A leucine on one of the target's helices sits in the middle of this binding site, with several binder side chains gathered around it. The target is a tetratricopeptide repeat protein from a Gammaproteobacteria bacterium, possibly just one domain of it, and the binder is a nanobody. Nothing here has been made or measured: all structures and binding effects are computed.

Target sequence: MANINSLTRMLERGQDSALLRFGLACAYLKEKPQDYQASLIQHLEQCLHLDPNYTAAYTMLAKAQIDQEAVSDAKRTLTAGIARASAQKDLQAEKTMAVFLKRISH

Starting nanobody: EVQLVESGGGLVQPGGSLRLSCAASDYISSFAILGWYRQAPGKGREFVAAITDRDDTLYADSVKGRFTISRDNSKNTVYLQMNSLRAEDTAVYYCAAFGFYASEPDYWGQGTQVTVSS

Computed backbone of the complex, before any changes:
């Protein structure tokens, strides 16, 4: 994706979409500005608000929540993502998130 | 190994059009995002457009309204329709694919040259 500054300009011009929010999350993970984790989580949460079926965003959000020691939030995120992947018959995403959920539940 | 092969580049006059294709060796529905990037001489690689497995799209400001990304799952191909081309669009154009959970592209094509010159 583009850098944080470019994507932020697109957002400020009213181009708010799930893909733009996911792109911002990716840019924050790449550039890692000071205290980036809150912005990362905020953009991923908005991504899933705009498109709850954005299965790639669930795992990324859960990882960010674990990095912030928000394990209960990560479990809820993965549980919701598994349900959405199952409804879309996305067996790969469902299995991957189930493995992640099992790993953090012990 | 996933391979991405771009085609459709060439020389075009300002105001002209080109259509780029990117053929994938695996189902494009198995990627979360497919995208186009470009690199002009002496510059870094920059984002052009992206499309998701749900057909959501995003365009860089410099190309919005002129370029259209699309995909055809039956042909395992992603396209970039480029209209109203300008000299600043001159670059090598790369196809890229994101796996699920990837924050950066996992796979890159070799690129196709687009030259806009009067």
């Amino acid at each position: 994706m583009a850098n944080i500054n470019s994507l932020t300009r697109m957002l400020e011009r009213g181009q708010d979409s799930a893909l733009l929010r996911f792109g911002l999350a990716c840019a924050y993970l790449k550039e890692k500005p000071q205290d980036y984790q809150a912005s990362l989580i905020q953009h991923l949460e908005q991504c899933l608000h705009l498109d709850p079926n954005y299965t790639a965003a669930y795992t990324m959000l859960a990882k960010a929540q674990i990095d912030q020691e928000a394990v209960s939030d990560a479990k809820r995120t993965l549980t919701a993502g598994i349900a959405r992947a199952s409804a879309q018959k996305d067996l790969q995403a469902e299995k991957t998130m189930a493995v992640f959920l099992k790993r953090i539940s012990h | 190994e996933v391979q991405l092969v771009e085609s459709g580049g060439g020389l075009v006059q300002p105001g002209g059009s080109l259509r780029l294709s990117c053929a994938a060796s695996d189902y494009i529905s198995s990627f979360a995002i497919l995208g186009w990037y470009r690199q002009a001489p002496g510059k870094g690689r920059e984002f052009v457009a992206a499309i998701t497995d749900r057909d959501d799209t995003l365009y860089a400001d410099s190309v919005k309204g002129r370029f259209t990304i699309s995909r055809d799952n039956s042909k395992n191909t992603v396209y970039l329709q480029m209209n109203s081309l300008r000299a600043e669009d001159t670059a090598v154009y790369y196809c890229a694919a994101f796996g699920f959970y990837a924050s950066e592209p996992d796979y890159w094509g070799q690129g196709t040259q687009v030259t806009v010159s009067s």

Numbering is sequential along each chain, with no antibody scheme applied. The central leucine is the target's L19. Each variant is built on, and compared with, the reference: the best design so far.

## Variant 1: position 101

The change is Y to K at position 101, in CDR3. The tyrosine rests against target T59 and T96 and hydrogen-bonds to the backbone of A93. Here is the call: predicted binding is sharply down. The complex can no longer be modelled reliably. A flexible, charged lysine probably cannot replace the broad ring and its hydroxyl, so Y101 stays.

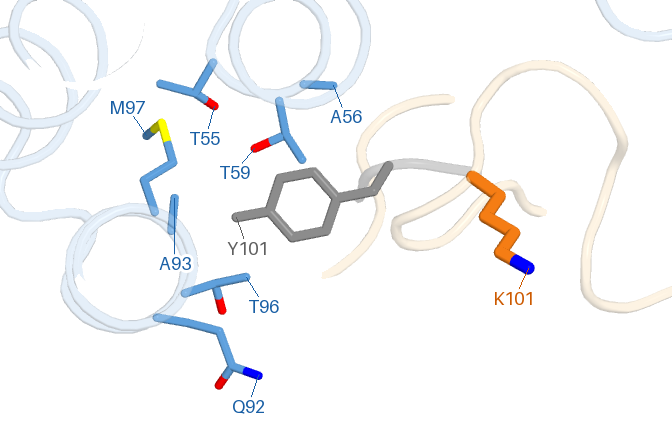
Y to K at position 101, overlaid on the reference near target T59, A93 and T96, with the old side chain gray, the new one orange and target residues blue. In every panel, a dashed line is a polar contact in that particular model; the text goes by what most predictions agree on, which may be fewer bonds.

## Variant 2: position 100

Next door in CDR3, the change is F to W at position 100, where the phenylalanine lies against target A56. Once it is adopted, the binder is predicted to hold the target far more loosely. No dependable placement emerges. The wide, rigid double ring may not fit here, and the reference stands.

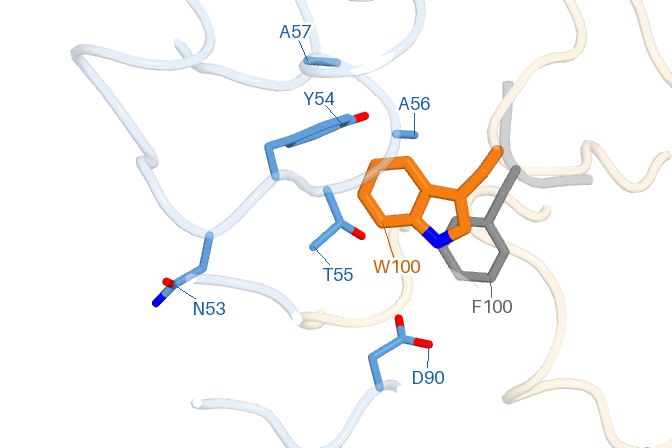
F to W at position 100, overlaid on the reference near target T55, A56 and D90.

## Variant 3: position 98

The change is F to D at position 98, a CDR3 residue that only grazes target M1. This variant seems, in the model, to bind much less strongly than the reference, and its position on the target is uncertain. Putting a charge beside a nonpolar methionine is probably costly, and the ring may also support the loop. The change is dropped.

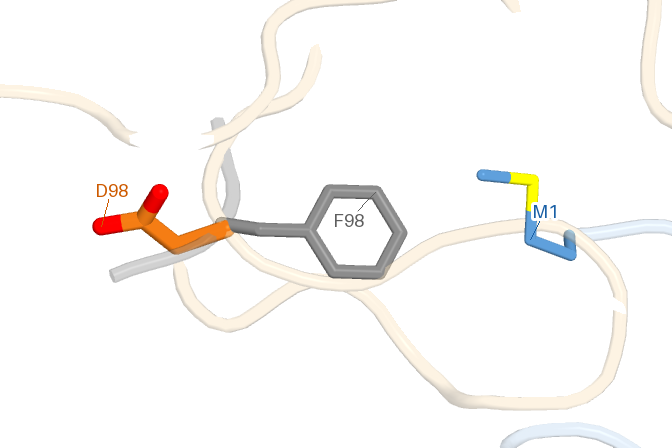
F to D at position 98, overlaid on the reference beside target M1.

## Variant 4: positions 98 and 100

Two CDR3 changes come together: F to W at position 98 and F to H at position 100. The old rings brush target M1 and lean on A56, respectively. What happens to predicted binding is that it goes up. W98 now sits firmly against M1, while H100 has no lasting partner. The larger nonpolar surface at 98 is a plausible cause, but neither change is tested alone. Both enter the reference.

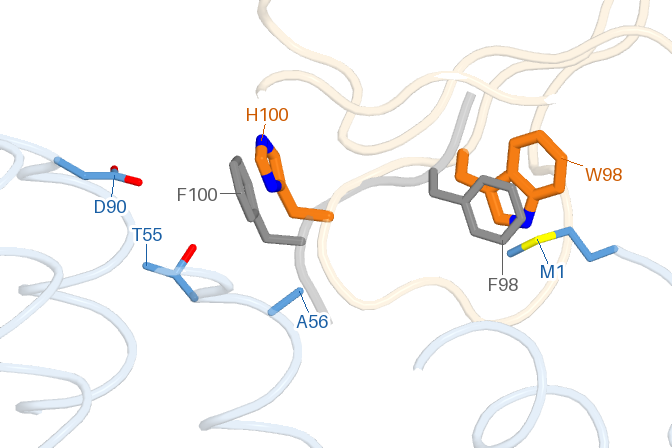
F to W at position 98 and F to H at position 100, with target M1, A56 and D90.

## Variant 5: position 54

In CDR2, the change is R to T at position 54. The arginine forms a salt bridge with target D51, touches N53 and hydrogen-bonds to Q88. The call is that computed binding falls steeply, with no trustworthy structure for the complex. Threonine is short and neutral, so it presumably cannot keep those polar links. R54 remains.

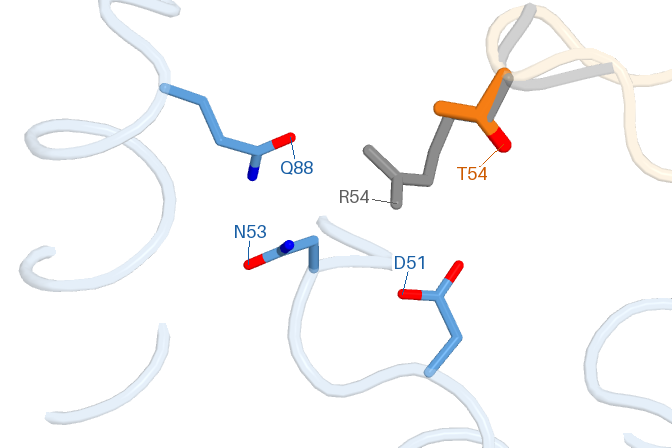
R to T at position 54, overlaid on the reference near target D51, N53 and Q88.

## Variant 6: positions 54 and 57

This CDR2 variant combines R to I at position 54 with T to L at position 57. The arginine engages target D51, N53 and Q88, while the threonine skims S17 and L19. With both adopted, the binder is expected to bind far more loosely, and it finds no settled orientation. Losing the salt bridge could be enough to explain this, as in variant 5, so the effect of L57 is unknown. Neither is kept.

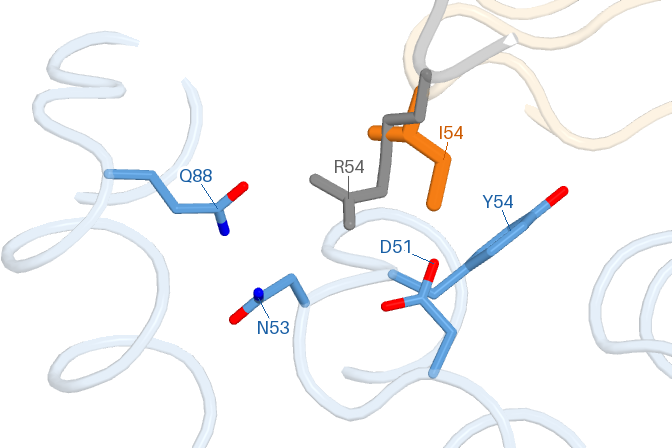
R to I at position 54, overlaid on the reference near target D51, N53 and Q88.

## Variant 7: position 50

The change is A to L at position 50, where CDR2 makes slight contact with target L19. The variant appears much weaker than the reference in predicted binding, and the model cannot place it with assurance. Although leucine suits a nonpolar neighbor chemically, there may be room for little more than a methyl group. A50 stays.

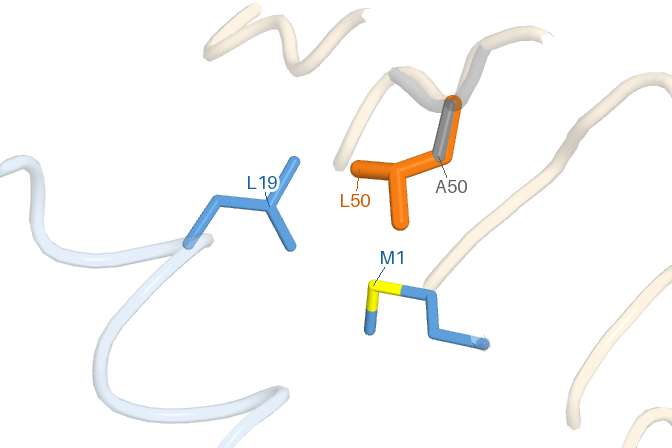
A to L at position 50, overlaid on the reference near target M1 and L19.

## Variant 8: positions 56 and 58

The changes, both in CDR2, are D to N at position 56 and L to Y at position 58. The aspartate lies near the like charge of target D51, and the leucine nestles among M10, L19 and L20. Predicted binding drops a long way, leaving the interface undefined. Asparagine should ease the repulsion, but tyrosine may crowd the nonpolar patch. The two effects cannot be separated, and the pair is set aside.

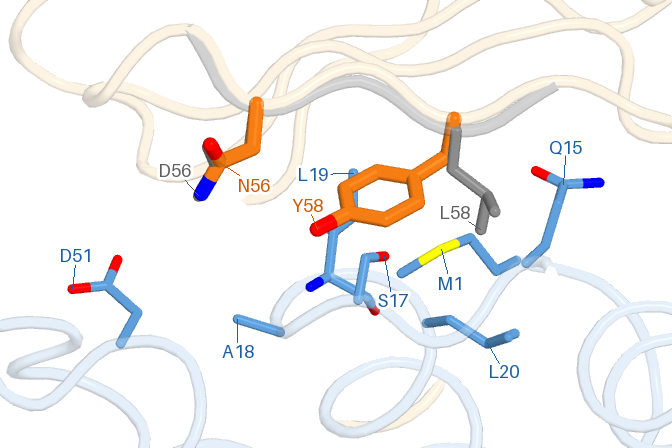
D to N at position 56 and L to Y at position 58, overlaid on the reference near target L19, L20 and D51.

## Variant 9: position 59

The change is Y to R at position 59, in CDR2, whose backbone hydrogen-bonds to target Q15. Here the call is that predicted binding is flat. R59 shows only a glancing contact with M10. The tyrosine side chain probably contributes little to the interface, which would explain the tolerance. With nothing gained, the reference keeps Y59.

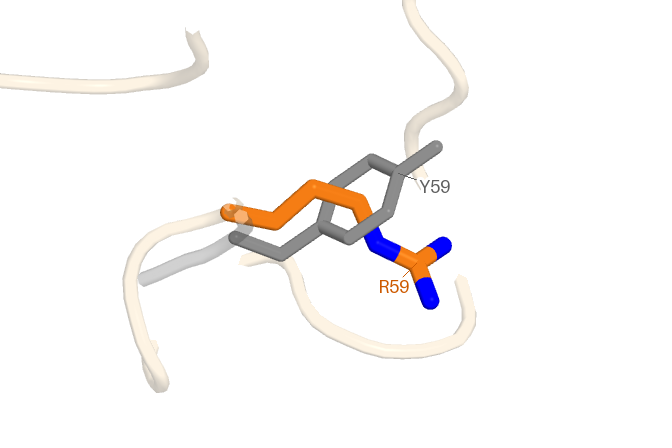
Y to R at position 59, with no target residue near enough to be drawn.

## Variant 10: position 56

The change is D to H at position 56, the CDR2 aspartate close to target D51. Once histidine is in place, the modelled binder holds on far more loosely, with no reliable arrangement. The contacts do not explain this, since an apparent repulsion is removed. Perhaps the aspartate shapes the loop or helps position the binder's R54. D56 is retained.

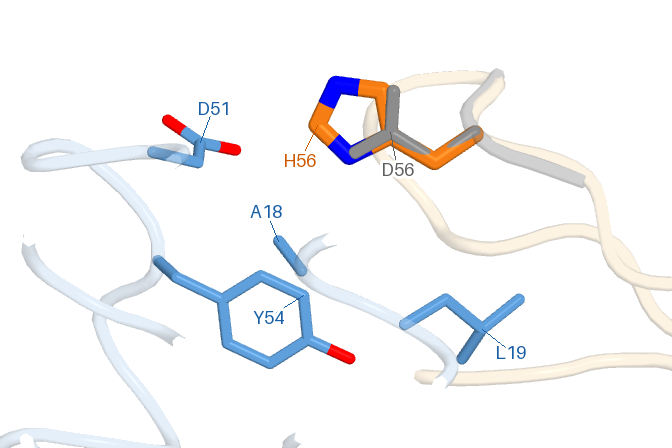
D to H at position 56, overlaid on the reference near target L19, D51 and Y54.

## Variant 11: position 58

The change is L to F at position 58, the CDR2 leucine that meets target M10, L19 and L20. The prediction suggests much weaker binding than the reference, and gives no credible complex. Phenylalanine is also nonpolar, so shape is the likely problem: a flat ring may not fit where a branched chain does. That agrees with the tyrosine in variant 8. L58 stays.

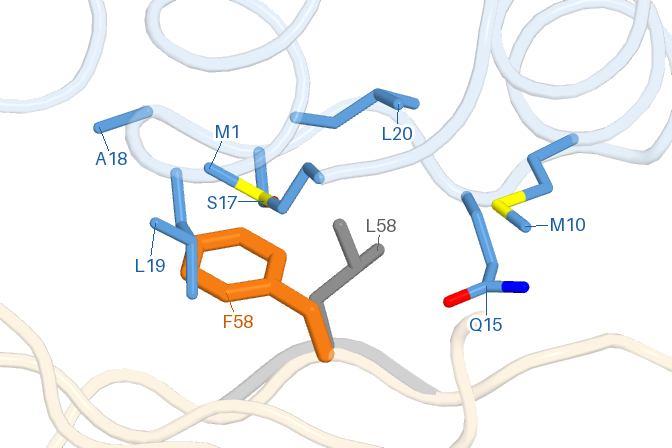
L to F at position 58, overlaid on the reference near target M10, L19 and L20.

## Variant 12: position 52

The change is T to N at position 52, where CDR2 presses against target L19. What happens to computed binding is that it rises greatly. N52 still meets L19, and elsewhere the binder's I33 gains contact with target M1 while R54 settles closer against D51. The unchanged local contact does not explain the gain, though the amide may help CDR2 seat better. N52 joins the reference.

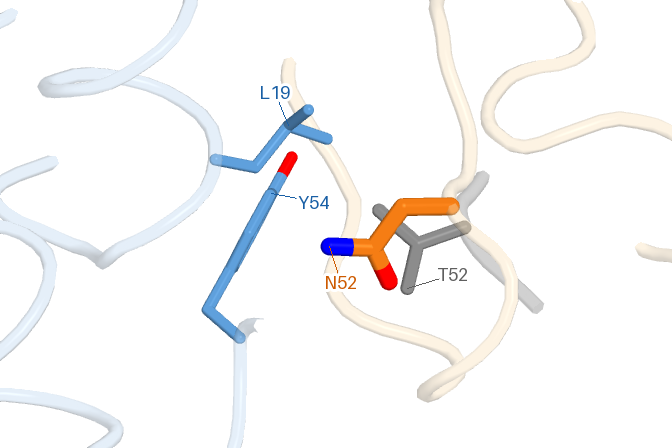
T to N at position 52, with target L19 and Y54.

## Variant 13: positions 51 and 52

Two CDR2 changes are paired: I to L at position 51 and N to L at position 52. The isoleucine just reaches target L19, and the asparagine lies against it. The call for predicted binding is far down, and the binder's placement is in doubt. Losing the amide or disturbing the loop's support at 51 could each be responsible. The reference is unchanged.

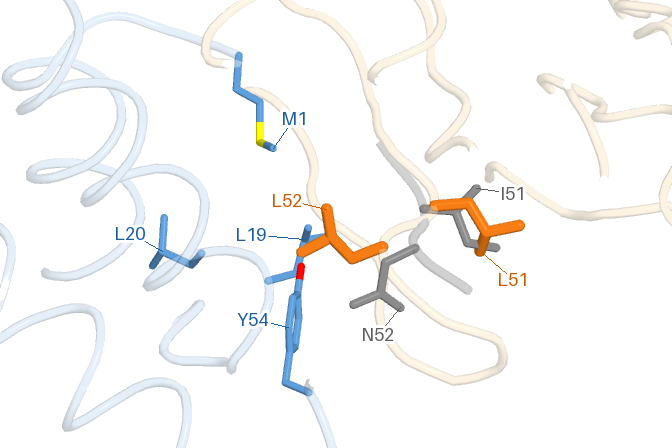
I to L at position 51 and N to L at position 52, overlaid on the reference near target L19, L20 and Y54.

## Variant 14: position 100

The change is H to R at position 100, where the CDR3 histidine makes no persistent contact with the target. Once it is adopted, the binder is predicted to bind more tightly. R100 forms a salt bridge with target D90 and a hydrogen bond with Q92, although R54 loses touch with N53. A long, flexible, positive side chain probably reaches polar partners that the rings tried here cannot use. R100 is carried forward.

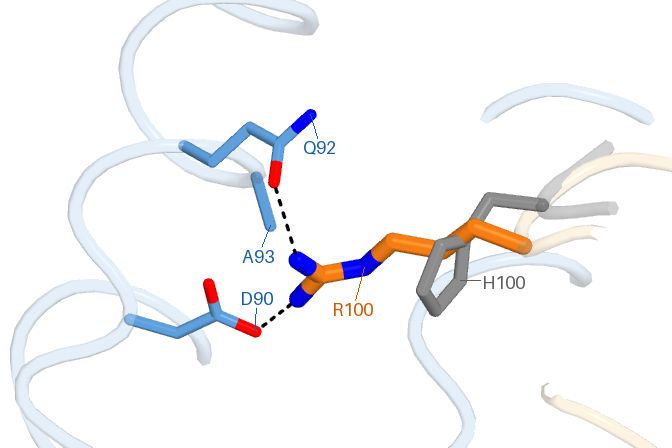
H to R at position 100, with target D90, Q92 and A93.

## Variant 15: position 33

In CDR1, the change is I to L at position 33, which lies against target L19 and F22. This variant seems, by computation, to bind less strongly than the reference. L33 keeps F22 but loses L19. The binder's Y37, F47 and N52 also lose side-chain contact with target M1, M10 and L19, respectively, while its K64 gains a hydrogen bond to Q15. Moving one branch point apparently shifts the whole fit, so I33 stays.

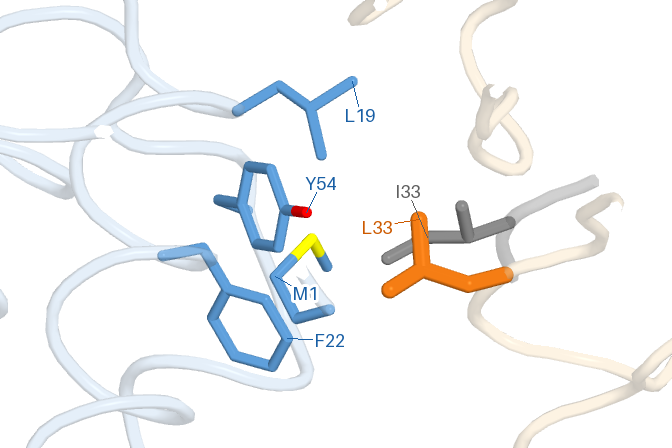
I to L at position 33, with target M1, L19 and F22.

## Variant 16: positions 52 and 103

The changes are N to F at position 52, in CDR2, and S to D at position 103, in CDR3. The asparagine contacts target L19, and the serine contacts C26. Predicted binding goes down heavily, and no convincing complex forms. The ring may crowd L19, or the new charge may sit poorly against the cysteine; the pair does not tell which. Both are discarded.

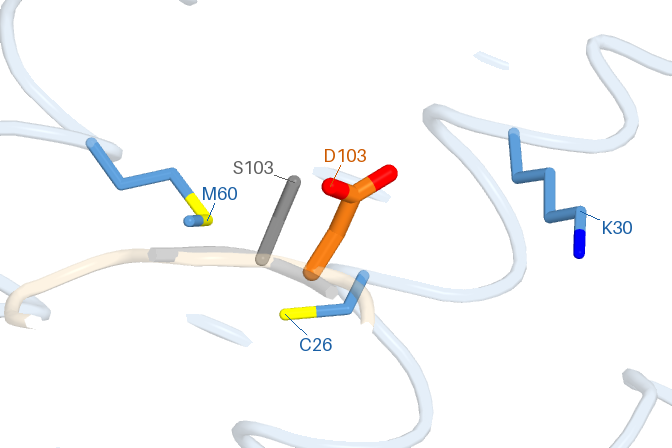
S to D at position 103, overlaid on the reference near target C26, K30 and M60.

## What the predictions favor

The best design is variant 14, carrying N52, W98 and R100. It is predicted to bind far better than the start, with a confidently modelled interface.

Final nanobody: EVQLVESGGGLVQPGGSLRLSCAASDYISSFAILGWYRQAPGKGREFVAAINDRDDTLYADSVKGRFTISRDNSKNTVYLQMNSLRAEDTAVYYCAAWGRYASEPDYWGQGTQVTVSS

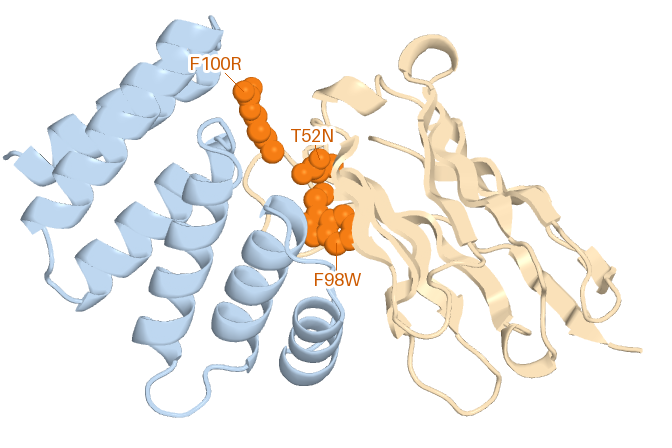
The whole final complex, with the target pale blue, the binder pale orange and the side chains that differ from the start as orange spheres.

The predictions favor a close fit around target L19: isoleucine at binder position 33, alanine at 50, asparagine at 52 and leucine at 58. Target M1 is covered by aromatic side chains, the binder's W98 and framework residues Y37 and F47.

Around this core, the models favor complementary charges, with binder R54 meeting target D51 and R100 meeting D90. The final model also pairs binder D61 with target R9 and R13, and E104 with K30, though neither position is varied. Tyrosine, now against target A56, is preferred to lysine at 101, and aspartate is worth keeping at 56 despite its like-charged neighbor.

The changes to avoid, by these predictions, are extra bulk at 50, rings at 58, a negative charge at 98, tryptophan at 100 and loss of the arginine at 54. Larger nonpolar residues at 52 are suspect, but appear only in paired changes. Near target L19, shape seems to matter more than added nonpolar surface.